Student: This 83-residue minibinder is designed against a bacterial DUF4442 domain-containing protein. How does it sit at the start?

Target: MSTTYPAAGATLLANWERLHRLPFGKRLFSWAVGRTAPYTGTIGGLYTDVRPGYARVELRDRRRVRNHLASVHAVALVNLAEMTSGVALLTALPPGVRGIVTGLSISYTKKARGTLVCETHTESPRDVQANTVQAVDAIVRDAAGDEVARCTVQWRLSPPSSAAA

Starting design: VTFSKAEVKETMREFARVMFQEKVAEGGDDAPALPAEGSEAYDAALARMQAKLDAFVDEYFGDDEDAEITEDQVEALEELISQ

This is the structural model for those sequences.
């Protein structure tokens, strides 16, 4: 498995700072991320806040993300959780540390309808060794504030190449 | 909430900088090298892209400099550009 981004979290943060205060800049930031991660971009998630170790993404309830029962598709919610956890983790990583997803576990607790919000908080990892694993939670809520899904994303971290030697 | 054409142009100009970074990231072994950031060649290339985006905004929203541009209109522009 490859990581979602070749660039360090510093680049993500710099681009966020460049764009987020400008008119529709958050939408352009989200498109830029979706261009570098094409599958991720297919659901049209909107990054609304990005800080070191934190990301917030909104997902509009549009036909292209719905299942046959007019709820947001379970797999779209996995995508939403993965993209949110990815930016939160990448912006928390020390320079040169890379990560790949090695597992996803999601549970669904309410039908997902309307605009959804996914949030992730994660800590900067300390003392990254070969085979270090960091579990990152992504929590999806609806407009009523109710949790509709919770995903745990397992990341395997690799130290900078010179440190690994 | 509404935006002026000048505000939309400013956002698209900053997006051009992000697009330059994305072009480098998309490049494989075959992609032409972009000029170094801060060089005159980089500045000229960025200015050309920014001028094209300015012209696109003027064409899309017309000549009315006093137009108030809504979030829905910006969303429509974003979707058009992403195609």

Tutor: Binder helix 1 runs from the target's Leu22, Pro23 and Phe24 loop across its Leu19 and Leu28 toward Arg35. Helix 3 meets target Phe24, Arg27 and Trp31. All structures and binding changes here are computed, not measured.

Student: What about glutamine in place of Glu22, which touches target Thr36 and forms a salt bridge with Arg35?

Tutor: It gives a predicted gain and becomes the parent sequence. Gln22 still meets target Thr36 and hydrogen-bonds to the backbone of Ala32. Its amide can donate a hydrogen bond, unlike a carboxylate, which may outweigh the lost bridge.

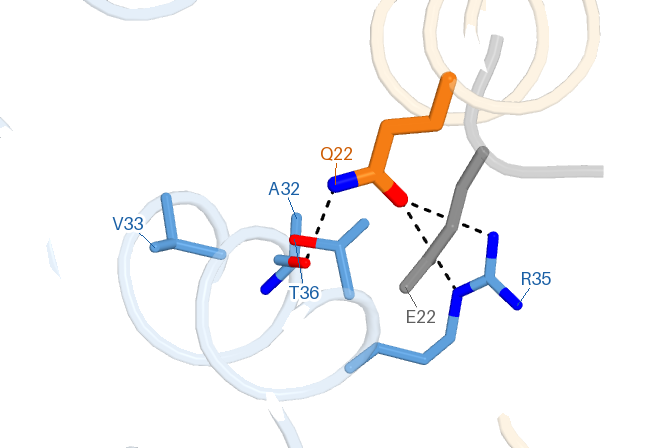
Glutamine in place of Glu22 near target Ala32, Arg35 and Thr36, with the old side chain gray, the new orange and the target blue. Each close-up shows one of several predicted models, with close polar atoms joined by dashes; the description keeps to bonds found in a majority of the models.

Student: And alanine in place of Glu26, which now grazes target Thr36?

Tutor: Predicted binding hardly moves, so the parent sequence stays. Ala26 makes no lasting contact, and there was apparently little to lose.

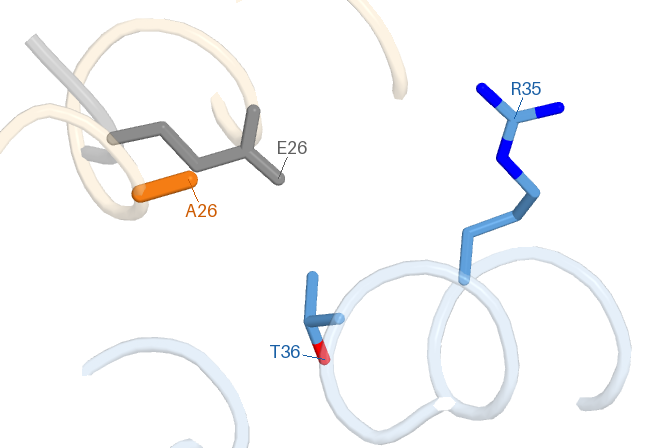
Alanine in place of Glu26, with target Arg35 and Thr36.

Student: Glu78 rests against target Leu28. What does alanine do there?

Tutor: The prediction is essentially unchanged, and the mutation is dropped. Ala78 only brushes target Leu28 and Trp31, so the long acidic side chain seems dispensable.

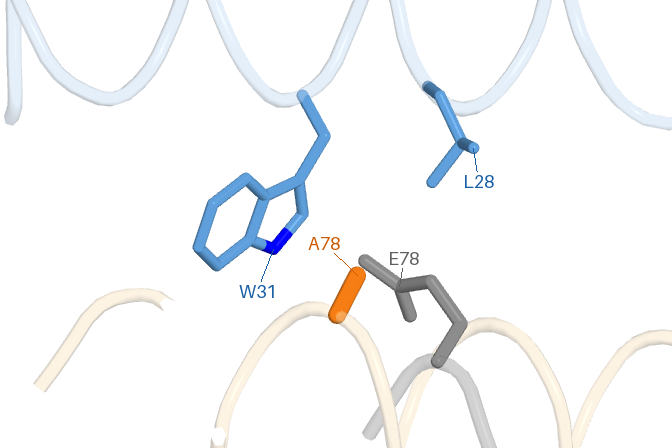
Alanine in place of Glu78, with target Leu28 and Trp31.

Student: Suppose aspartate replaces Val18, which lies against target Asn15 and Leu19, and isoleucine replaces Glu75, currently without a stable contact?

Tutor: That is a large predicted loss, with no reliable placement for the binder. Burying a charge beside target Leu19 could be costly, but either mutation may be responsible.

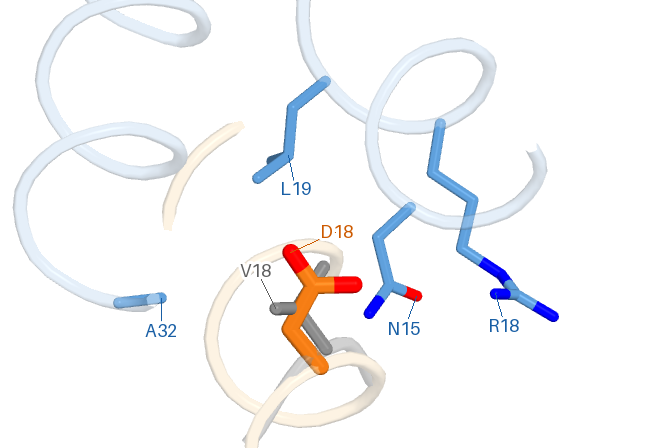
Aspartate in place of Val18, overlaid on the parent's pose, with target Asn15, Arg18 and Leu19.

Student: How about lysine in place of Val18, with isoleucine in place of Ser82, which touches target Trp31?

Tutor: The predicted loss is large, and the binding position is again uncertain. Lysine may be too long or too charged for valine's spot, or isoleucine may crowd the tryptophan.

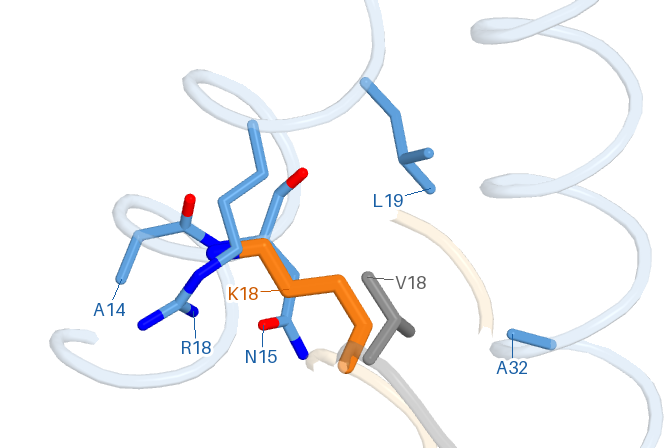
Lysine in place of Val18, overlaid on the parent's pose, with target Asn15, Arg18 and Leu19.

Student: Val74 contacts target Phe24. What if it becomes alanine?

Tutor: No real change is predicted, and valine stays. Ala74 loses contact, but the binder shifts and its Phe61 and Ile69 reach target Phe24, perhaps compensating.

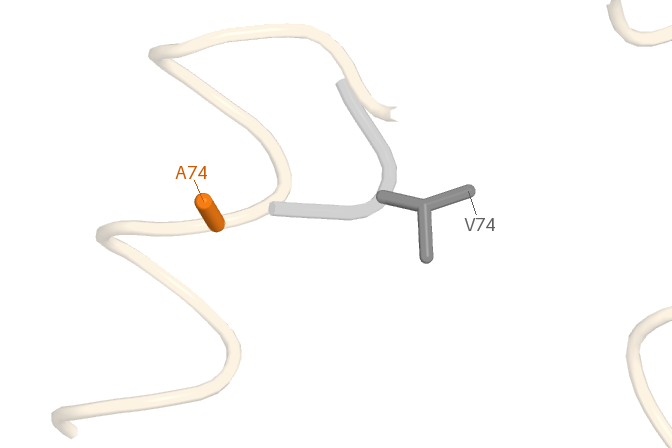
Alanine in place of Val74, with the old binder overlaid on the new pose.

Student: What about leucine in place of Glu10, against target Leu22, plus glutamine in place of Glu26, skimming target Thr36?

Tutor: This mutant is predicted to match the parent sequence and is set aside. Both new residues keep the old contacts, suggesting that neither position needs its charge.

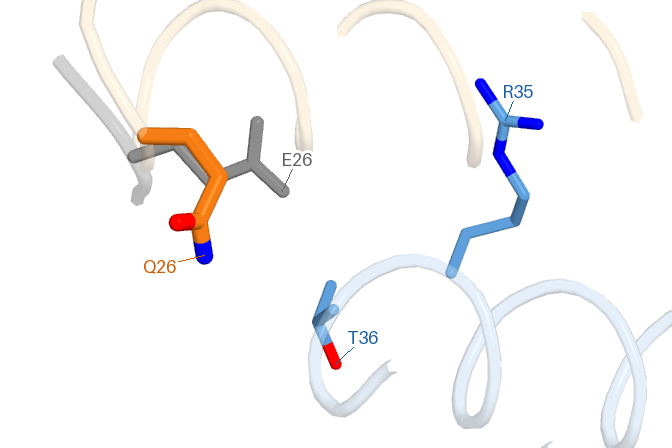
Glutamine in place of Glu26, with target Arg35 and Thr36.

Student: Take tyrosine in place of Phe3, histidine in place of Arg17 and aspartate in place of Glu37. Phe3 covers target Pro23 and Phe24, Arg17 presses against target Arg18, and Glu37 grazes that same arginine.

Tutor: Together they bring a predicted gain, and all are carried forward. His17 hydrogen-bonds to target Arg18, Tyr3 keeps target Pro23, and Asp37 makes no lasting contact. Relief of repulsion between the arginines is plausible, though no mutant isolates it.

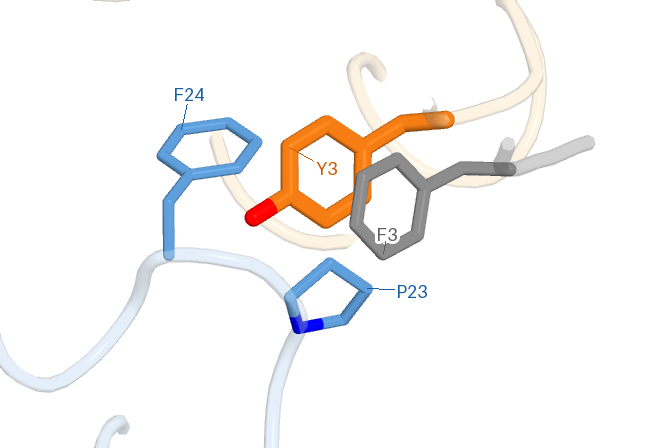
Tyrosine in place of Phe3, with target Pro23 and Phe24.

Student: Now alanine in place of both Glu78 and Ser82? Here Glu78 touches target Leu28 and pairs with Arg27, while Ser82 meets target Trp31.

Tutor: A predicted gain makes this the parent sequence. Both alanines lie against target Trp31, and the backbone of Ala82 hydrogen-bonds to target Arg35. Binder Asp72 picks up a salt bridge to target Arg27. Small nonpolar side chains may let helix 3 settle against the tryptophan. Ala78 alone was neutral in an earlier parent sequence, so the benefit may need Ala82 or the intervening mutations.

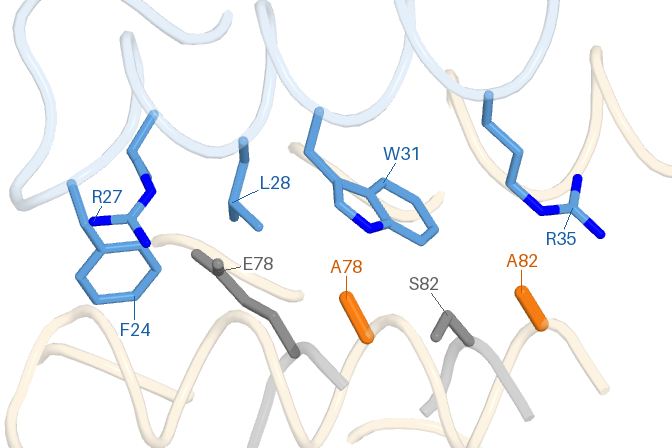
Alanine in place of Glu78 and Ser82, with target Arg27, Leu28, Trp31 and Arg35.

Student: Thr11 touches target Leu22 and Phe24 and hydrogen-bonds to the backbone of Pro23. What does alanine do in its place?

Tutor: It causes a predicted loss. Ala11 only skims target Leu22, Pro23 and Leu28, and the hydrogen bond is gone. Threonine probably suits this loop by offering both a hydroxyl for the backbone and a methyl for packing.

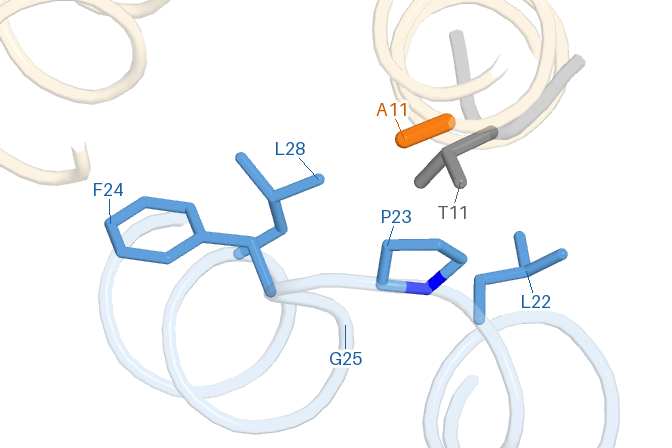
Alanine in place of Thr11, with target Leu22, Pro23, Phe24 and Leu28.

Student: What of glutamine in place of Glu14, beside target Leu22, and aspartate in place of Glu71, which contacts target Phe24 and bridges to Arg27?

Tutor: The pair shows a predicted loss. Gln14 keeps target Leu22 and hydrogen-bonds to Arg18, but Asp71 hardly reaches target Phe24, and both it and Asp72 lose their bridges to target Arg27. Aspartate may be too short, although neutralizing Glu14 could also matter.

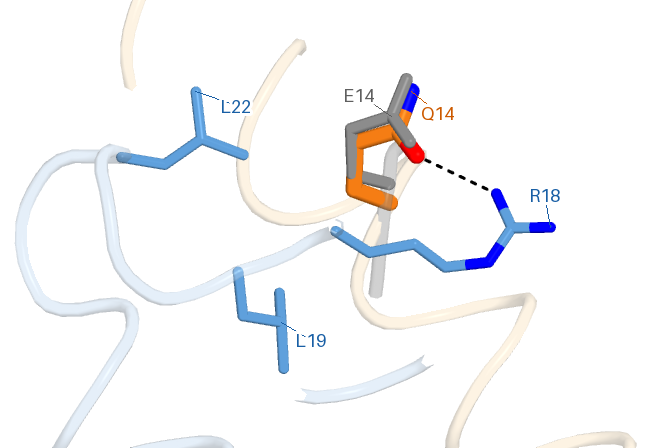
Glutamine in place of Glu14, with target Arg18, Leu19 and Leu22.

Student: Consider phenylalanine in place of Tyr3, isoleucine in place of Phe15 and lysine in place of Gln21. Tyr3 lies on target Pro23 and Phe24, Phe15 spans target Leu19, Leu28 and Trp31, and Gln21 hydrogen-bonds to target Asn15.

Tutor: A large loss is predicted. Phe3 keeps its contacts, but Ile15 no longer reaches target Trp31, and Lys21 loses target Asn15. The missing ring at 15 and a positive charge near target Arg18 are both suspects.

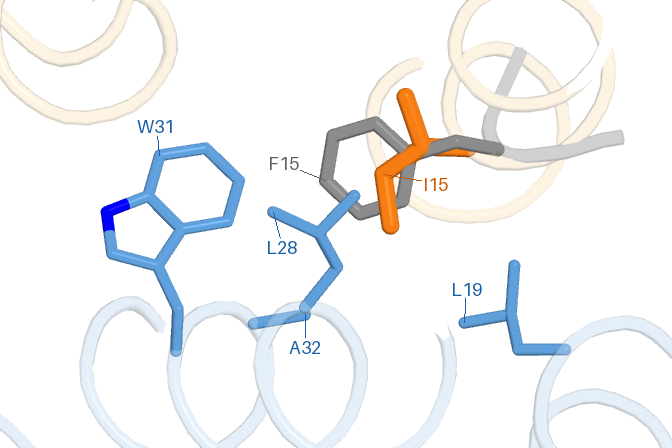
Isoleucine in place of Phe15, with target Leu19, Leu28 and Trp31.

Student: And glutamine in place of Glu7, which brushes target Pro23, with glutamate in place of Gly28, a loop residue without stable target contact?

Tutor: The result is a predicted loss. Gln7 rests on target Pro23 and Glu28 finds no partner, while Ala82 loses target Arg35. The contacts at the mutated positions don't explain the result; the binder's loop may prefer glycine's flexibility.

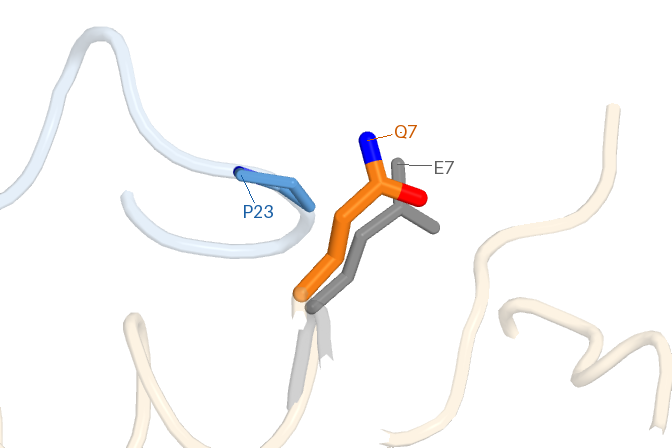
Glutamine in place of Glu7, with target Pro23.

Student: What about isoleucine in place of Met19, which touches target Trp31, and glutamate in place of Gln21, the partner of target Asn15?

Tutor: They yield a predicted gain and enter the parent sequence. Ile19 only grazes target Trp31 and Arg35, and Glu21 target Thr11 and Asn15, so direct contacts explain little. Elsewhere, Glu14 regains its bridge to target Arg18, and Val18 meets target Leu19 again. Extra negative charge may suit this arginine-rich surface.

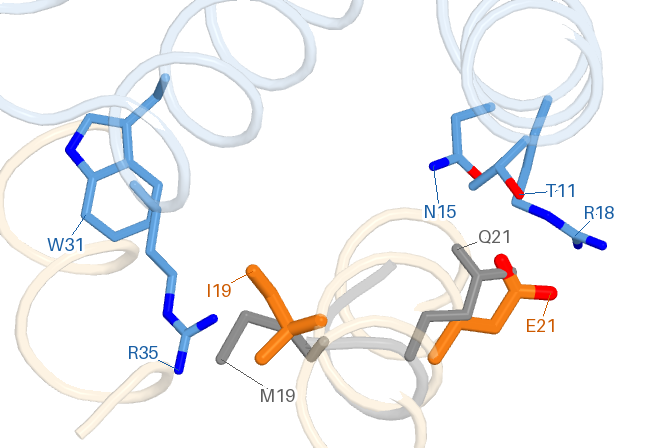
Isoleucine in place of Met19 and glutamate in place of Gln21, with target Asn15, Arg18, Trp31 and Arg35.

Student: Suppose isoleucine replaces Val18, against target Asn15 and Leu19, and arginine replaces Lys23, which skims target Arg35?

Tutor: That produces a large predicted loss. Ile18 keeps valine's contacts and adds target Arg18, while Arg23 has no stable contact. Gln22 loses its hydrogen bonds to target Ala32 and Arg35. Extra bulk at 18 might displace helix 1, but the arginine could also be responsible.

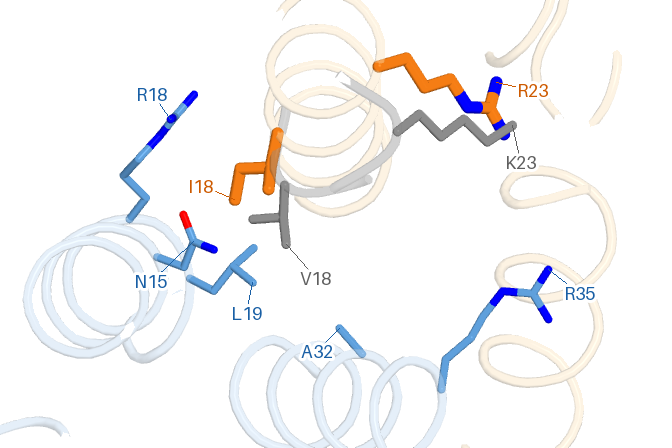
Isoleucine in place of Val18 and arginine in place of Lys23, with target Asn15, Arg18, Leu19 and Arg35.

Student: Which design is best overall?

Tutor: The one carrying Tyr3, His17, Ile19, Glu21, Gln22, Asp37, Ala78 and Ala82. It shows a large predicted gain over the start, with a confidently modelled interface.

Final design: VTYSKAEVKETMREFAHVIFEQKVAEGGDDAPALPADGSEAYDAALARMQAKLDAFVDEYFGDDEDAEITEDQVEALAELIAQ

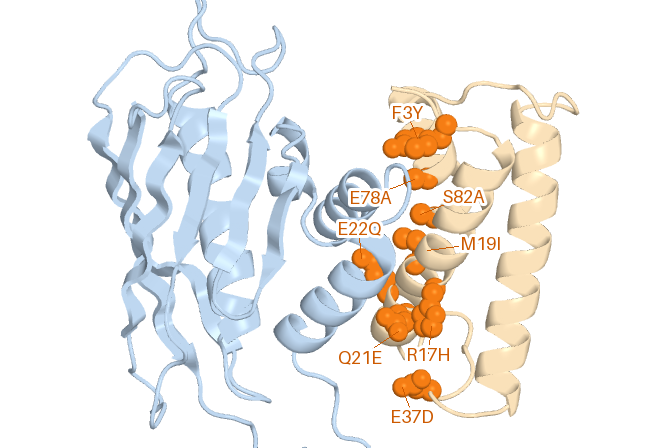
The final complex, with the target pale blue, the binder pale orange and side chains that differ from the start as orange spheres.

Student: So what does this target want from a binder?

Tutor: The predictions favor a nonpolar center with well-placed polar partners. On helix 1, that means Thr11 for the target's Pro23 backbone, aromatic Phe15 over target Leu28 and Trp31, and compact Val18 against target Leu19. Gln22 supplies an amide for the target's Ala32 backbone. On helix 3, alanines at 78 and 82 suit target Trp31.

The target's arginines appear to favor acidic or neutral neighbors: Glu14 and His17 for its Arg18, and a full-length Glu71 for its Arg27. Binder positions 10, 26 and 74 tolerate the changes tried.

The predictions argue against removing the hydroxyl and methyl of Thr11. They also discourage charge or extra bulk at 18, a smaller residue at 15 or 71, and lysine at 21, though those warnings come from combined mutations and are less certain.